# Fitting a minibinder to a receiver domain

An acidic patch beside a hydrophobic one poses an awkward chemical problem. Carboxylates give up water reluctantly unless offered polar partners, while aromatic rings favor close, nonpolar company. Our target, a response regulator receiver domain-containing protein from Cytophagales, presented both surfaces to a 72-residue minibinder.

Target sequence: MNEANTVIYMADDDADDRYFMRLSLQHVYSSVTIVEAMDGPELLALLGNWSQTPKAQPIQVILLDMNMPKLNGLETLRALKANPLLRHIPAVILSTDAQPAQIAIAYQTGASQYLEKPVSYSGLDQIAQTIRSYYIANRID

Starting binder: PFELARRVARRPLEGFTPEEVLPQAWDYYGMRMAVRKRLRRVPKGSPEARELAREWEALSAELLILRRRLAQ

Modelled complex:
């Protein structure tokens, strides 16, 4: 059995959102490694360190909360896509808001997907399944 | 809209068995998300916004307790 080869980064200032997303991701793919950040600057610092680490494990996807202090999800996404070492990593925006204009801006900025945060366990499980299917599924379960 | 507040007030947290903690944490998380989504749609400073903010704070406090129990 391979050691944990699947790495996801997640930035969200809400500890409950991070906790329950982690539980849902681990439920659908138990060998995933999740690196958590509480805001955009922390995420960018962690990714900067990753990009300078020889033979670092590839990052499968970055999950970005839209509403973070200091540097919001769109500003953080813009920074990721401006960096040649990071812009290849898929970024998924998670938001409590599903306004079409906001969704359009996220895709224009380089988001791979925009997903609305659900109000139920089954909805969060569906988001975790989506992430597994589109960004993790080429790994051995 | 008032069902969330009544649910939070119905059962003392010390009454949850270990097997009840995770399902209750999921319930509280869902209720908290619903309150947060509603809060974004009501006028700032309205009486409804203040009531929703109190519900959000109460649910957040209960979730912290439940998450700490789950970590043990």

Every structure here was predicted, and every effect on binding was a computational judgment of the modelled interface, not a measurement. A script chose the replacements, always in the binder. Each trial was built on, and compared with, the best design so far, which we call the parent.

## The helices over target Asp16 and Phe20

Trial 1 changed Tyr29 to Glu and Ser60 to Thr. On the binder's second helix, Tyr29 had packed against the target's Asp16, Asp17 and Phe20 and hydrogen-bonded to Asp17; Ser60, on the third, had grazed Asp16. The variant ranked far lower, and no reliable pose emerged. A carboxylate beside those aspartates was plausibly unwelcome, though the two replacements could not be separated.

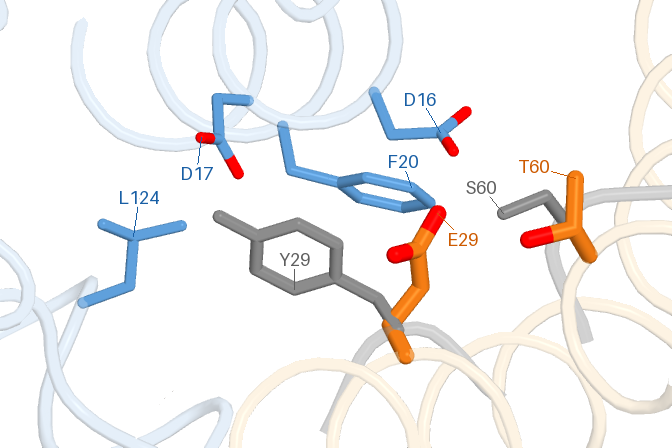
Tyr29 to Glu and Ser60 to Thr, laid onto the parent's pose near target Asp16, Asp17 and Phe20, with old side chains gray, new ones orange and target residues blue. Only one of the repeated predictions is pictured each time, with dashes for its possible hydrogen bonds; the description keeps to bonds found in a majority of the models.

Trial 2 took Leu63, which lay against target Asp16 and Phe20, to Gln. Predicted binding was much weaker. Glutamine kept the same neighbors, but binder Tyr29 lost Asp16 and Asp17 and picked up target Leu124. A polar amide probably made a poorer partner for the phenyl ring.

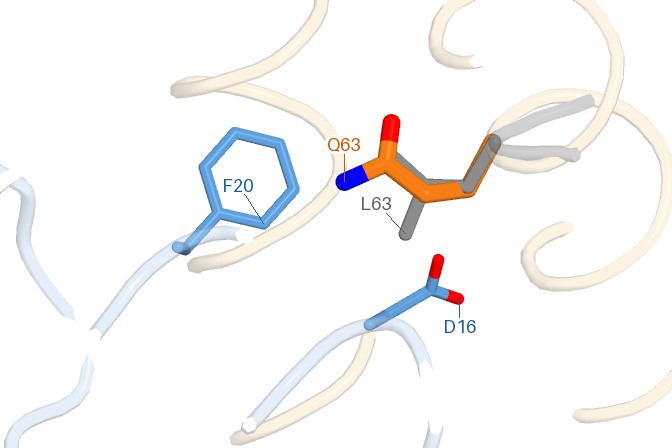
Leu63 to Gln, beside target Asp16 and Phe20.

Trial 3 paired Ala25 to Val with Met33 to Ser. The alanine had touched target Phe20, and the methionine target Lys117 and Val119. The modelled interface deteriorated. Val25 still met Phe20, but Ser33 reached only Val119; binder Lys37 lost target Thr96 and its hydrogen bond to the Lys117 backbone, and binder Leu70 left target Tyr19. The shorter side chain at 33 may have loosened the fit, though the bulkier valine could have contributed.

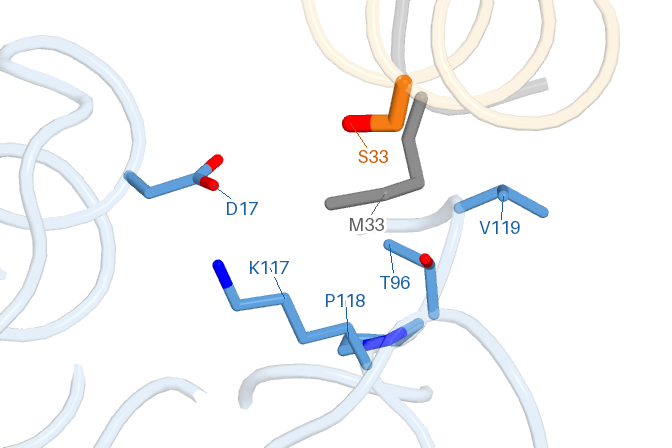
Met33 to Ser, near target Lys117, Pro118 and Val119.

Trial 4 changed only Tyr29 to Ser, at the position spanning target Asp16, Asp17 and Phe20. This ranked far worse and gave no dependable pose. Evidently a hydroxyl on a short side chain could not stand in for tyrosine.

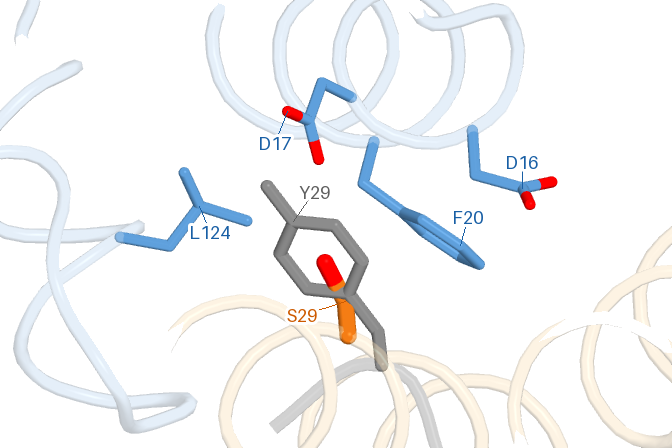
Tyr29 to Ser, with target Asp16, Asp17, Phe20 and Leu124.

Trial 5 combined Tyr29 to Asn with Leu63 to Ile, both at positions touching target Asp16 and Phe20. The design was predicted to bind much more weakly. Ile63 kept those contacts, whereas Asn29 retained only Phe20. Binder Arg32 gained a salt bridge to target Asp17 and Met33 reached target Pro118, but Lys37 again lost Thr96 and its backbone hydrogen bond. The missing ring was the likelier cause, though it was not isolated here.

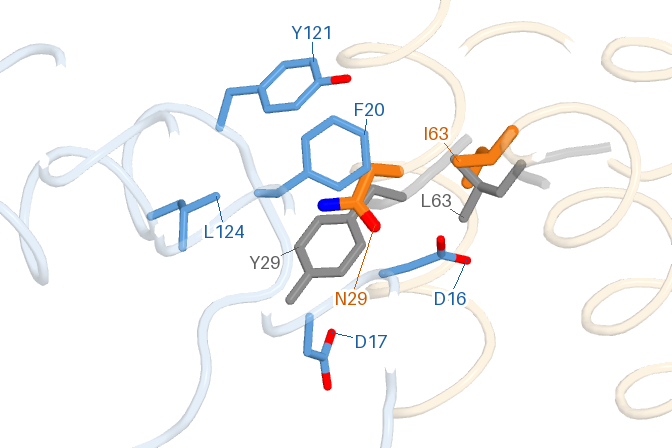
Tyr29 to Asn and Leu63 to Ile, around target Asp16, Asp17 and Phe20.

## The aromatic patch and its surroundings

Trial 6 took Trp26 to Phe, where the indole had rested on the target's Phe20, Tyr121 and Leu124. The ranking was essentially unchanged, and the parent stayed. Phenylalanine kept those partners and added target Leu23, suggesting that a smaller aromatic ring covered this patch adequately.

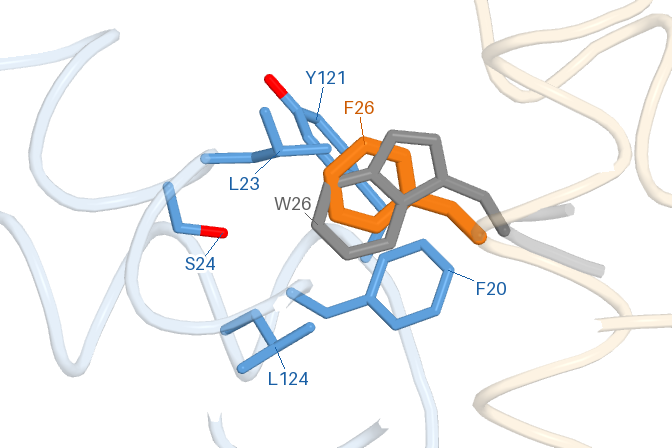
Trp26 to Phe, among target Phe20, Leu23, Tyr121 and Leu124.

Trial 7 joined Tyr29 to Glu with Leu63 to Val, replacing two residues that had lain on target Asp16 and Phe20. It ranked far lower, without a trustworthy pose. Added negative charge and reduced nonpolar bulk were both reasonable suspects.

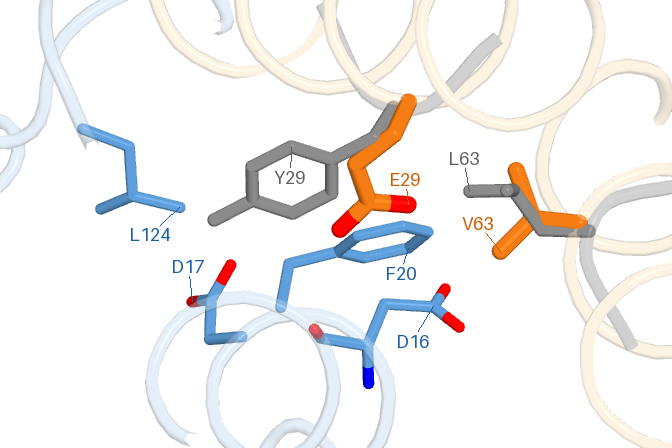
Tyr29 to Glu and Leu63 to Val, laid onto the parent's pose by target Asp16, Asp17 and Phe20.

Trial 8 changed Leu22, which had brushed target Leu23, to Glu, and Tyr29, over target Asp17 and Phe20, to Ile. Predicted binding became far weaker, and the model could not place the binder with confidence. Branched isoleucine perhaps lacked tyrosine's reach and flat face, although Glu22 clouded that reading.

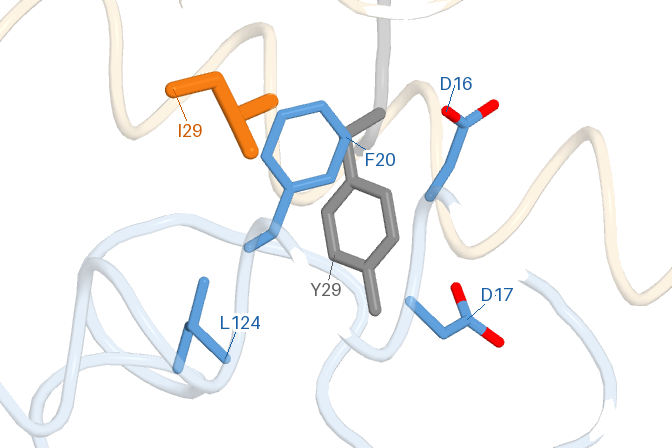
Tyr29 to Ile, near target Asp16, Asp17, Phe20 and Leu124.

Trial 9 changed Gln24 to Ile and Met31 to Ile, second-helix positions with no persistent target contact. The design ranked higher and became the parent. Neither isoleucine engaged the target, so the contacts did not explain the gain. An effect within the binder was possible, from either replacement or both.

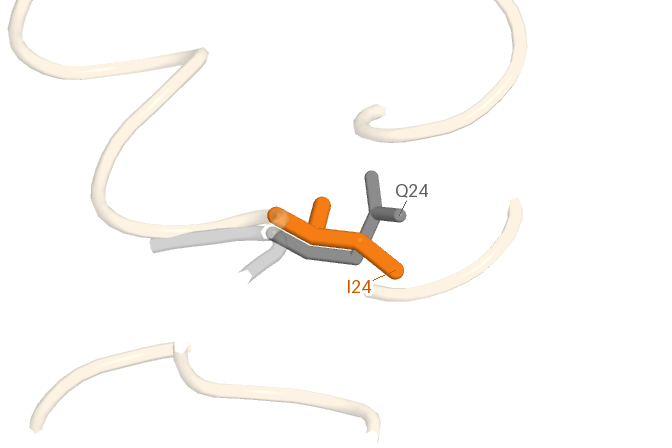
Gln24 to Ile, with no target residue close enough to draw.

## The acidic patch and the binder behind it

Trial 10 brought together Gly30 to Ala and Arg67 to Val. The glycine had skimmed target Val119; the arginine had formed a salt bridge with target Asp16 and packed on Tyr19. The variant ranked lower. Ala30 lightly touched Val119 and Tyr121, while Val67 met Tyr19 and Phe20 but offered no charge. The lost salt bridge may have mattered, though contacts also shifted along the second helix.

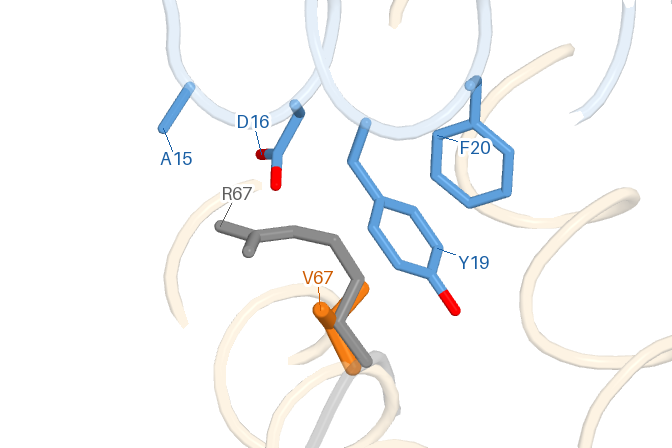
Arg67 to Val, beside target Asp16, Tyr19 and Phe20.

Trial 11 changed Arg41, which had no lasting target contact, to Thr, and Arg67, the partner of target Asp16 and Tyr19, to Tyr. Predicted binding was far weaker, and the pose became uncertain. Both replacements removed positive charge, with the loss beside Asp16 the more direct explanation.

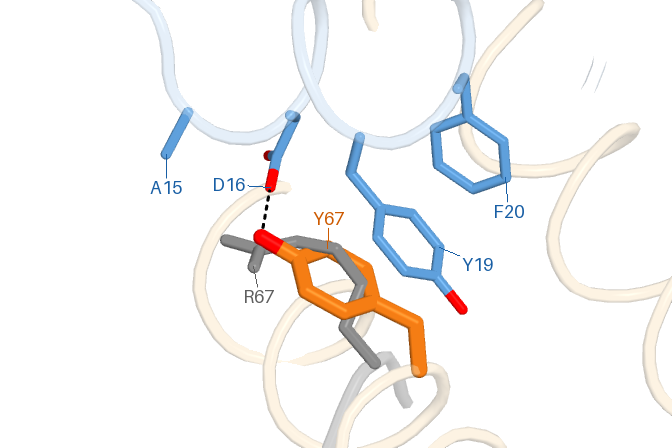
Arg67 to Tyr, near target Asp16, Tyr19 and Phe20.

Trial 12 tried Tyr29 to Thr alone, again over target Asp16, Asp17 and Phe20. It ranked far worse, with no convincing placement. Like serine, threonine was presumably too short to span this surface.

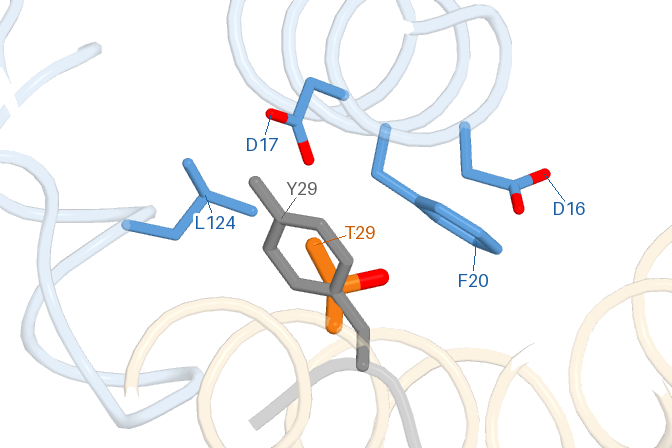
Tyr29 to Thr, with target Asp16, Asp17, Phe20 and Leu124.

Trial 13 changed Thr17, a binder loop residue without steady target contact, to Ser. Predicted binding stayed about level, and the parent was retained. Serine also stayed clear of the target, consistent with a conservative change outside the interface.

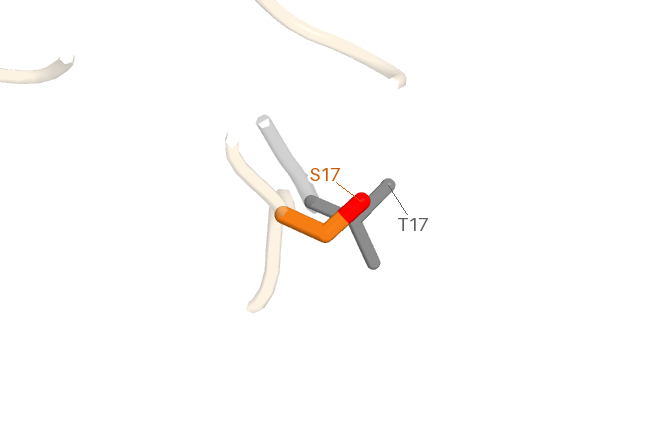
Thr17 to Ser, with no target residue near enough to show.

Trial 14 changed only Arg67 to His, at the salt bridge to target Asp16 and the contact with Tyr19. The modelled interface deteriorated sharply. Histidine still packed on Tyr19 and hydrogen-bonded to Asp16, but the salt bridge was gone. This suggested that a short, mostly neutral donor could not replace a long cation here.

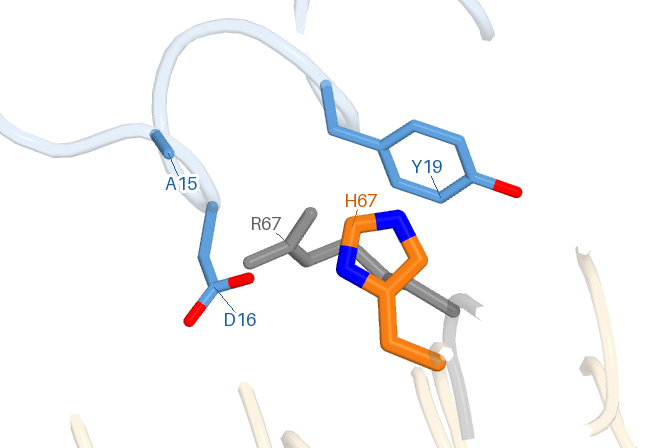
Arg67 to His, next to target Ala15, Asp16 and Tyr19.

Trial 15 took Trp56 to Phe on the third helix, where the indole had only grazed target Asp14. Predicted binding was stronger, and this became the parent. Phenylalanine made the same glancing contact, so the contacts offered no explanation; perhaps the smaller ring fitted better within the binder.

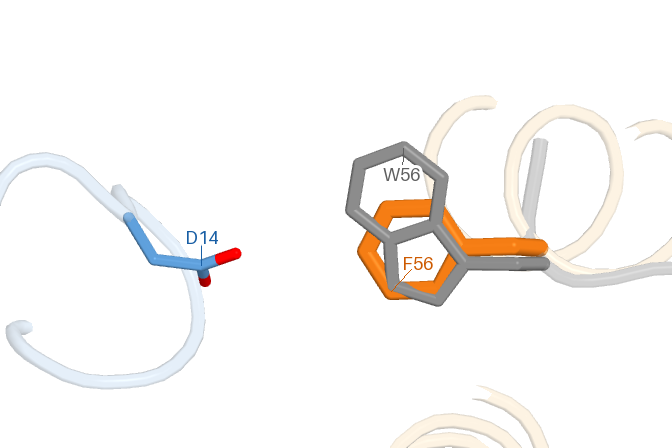
Trp56 to Phe, near target Asp14.

Trial 16 combined Tyr29 to His with Arg67 to Trp. In this parent the tyrosine had reached target Leu124 as well as Asp16, Asp17 and Phe20, and the arginine still held Asp16 and Tyr19. The variant ranked far lower and had no reliable pose. A smaller ring at 29 or the lost charge at 67 could each have been responsible.

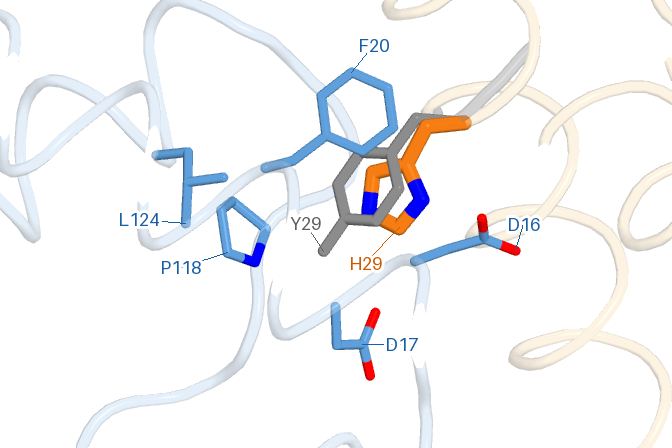
Tyr29 to His, laid onto the parent's pose among target Asp16, Asp17, Phe20, Pro118 and Leu124.

Trial 17 revisited Tyr29 to Ser in the newer parent, where tyrosine stretched from target Asp16 to Leu124. It was predicted to bind far more weakly. Serine touched only Phe20, binder Lys37 lost target Thr96 and its bond to the Lys117 backbone, and binder Arg40 lost target Asn67. The ring apparently helped seat residues farther along the helix.

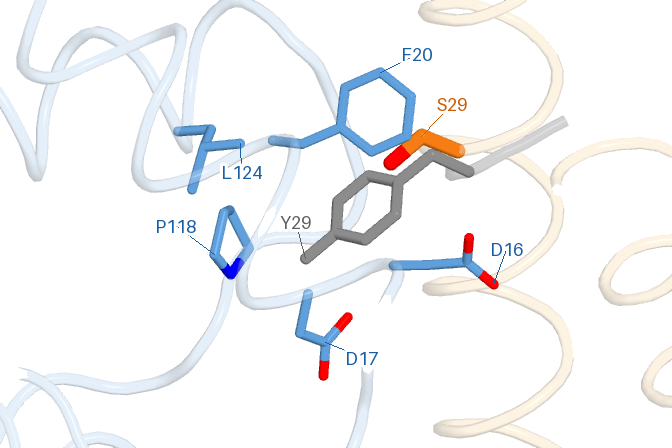
Tyr29 to Ser, near target Asp17, Phe20, Pro118 and Leu124.

## The loops around target Thr96

Trial 18 changed Pro23 to Gly and Arg36 to Lys. The proline had made no regular target contact; the arginine had formed salt bridges with target Asp14 and Asp17, close to the like charge of target Lys117. The modelled interface improved, giving a new parent. Lys36 kept the bridges, remained near Lys117 and packed on target Thr96, while binder Tyr29 gained a hydrogen bond to the backbone of target Pro118. Gly23 stayed out of contact. A slimmer cation or a more pliable helix might have eased the fit, but neither was tested alone.

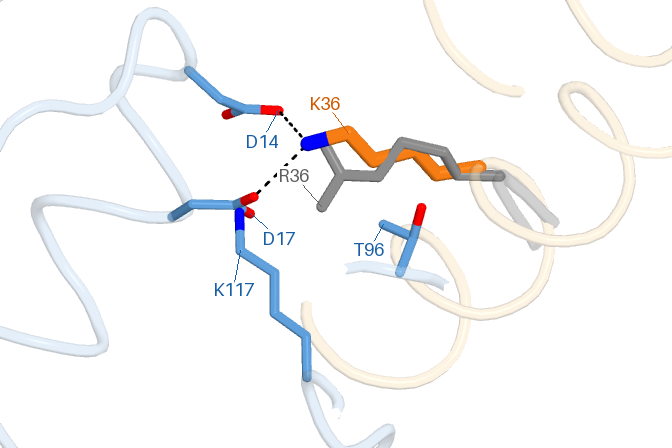
Arg36 to Lys, among target Asp14, Asp17, Thr96 and Lys117.

Trial 19 paired Arg40 to Thr with Leu70 to Trp. The arginine had packed on target Asn67 and Thr96 and hydrogen-bonded to the latter; the leucine had just brushed target Tyr19. This ranked worse, so the parent stood. Thr40 scarcely reached Thr96, and Trp70 still only grazed Tyr19, although binder Arg67 gained target Phe20. Losing arginine's reach was the likelier cause, but the tryptophan could not be excluded.

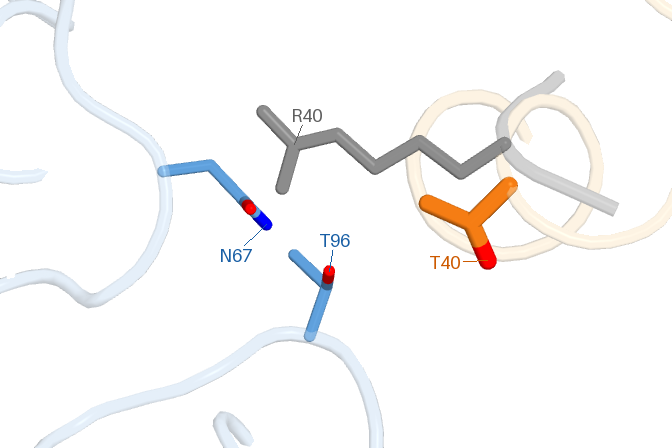
Arg40 to Thr, by target Asn67 and Thr96.

## The whole interface

The best design came from trial 18 and carried Pro23 to Gly, Gln24 to Ile, Met31 to Ile, Arg36 to Lys and Trp56 to Phe. It ranked far higher than the start, with a confidently predicted interface.

Final binder: PFELARRVARRPLEGFTPEEVLGIAWDYYGIRMAVKKRLRRVPKGSPEARELAREFEALSAELLILRRRLAQ

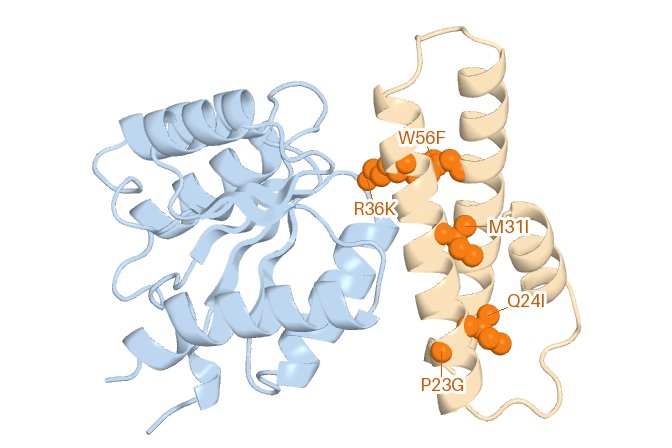
The final complex, with the target pale blue, the binder pale orange and the side chains that differ from the start as orange spheres.

The predictions favored nonpolar cover for target Phe20: alanine at binder position 25, tryptophan or phenylalanine at 26, leucine at 63 and, above all, tyrosine at 29. That tyrosine ended up on target Phe20, Ser120 and Leu124, hydrogen-bonded to the Pro118 backbone instead of Asp17, so its bulk and reach probably mattered more than one particular bond.

For target Asp14, Asp16 and Asp17, they favored long cations: binder Arg32, Lys36 and Arg67. Along the target's loops, binder Met33 covered Lys117 and Val119, Lys37 held Glu116 and the Lys117 backbone, and Arg40 reached Asn67 and Thr96. Arg32 and Lys37 were never varied, so their roles rested on the modelled contacts alone.

The predictions argued against small or acidic residues at 29, a polar amide at 63, neutral residues at 67 and, less certainly, short side chains at 33 and 40. They favored keeping that aromatic center and its positively charged border while exploring positions that touched the target lightly or not at all.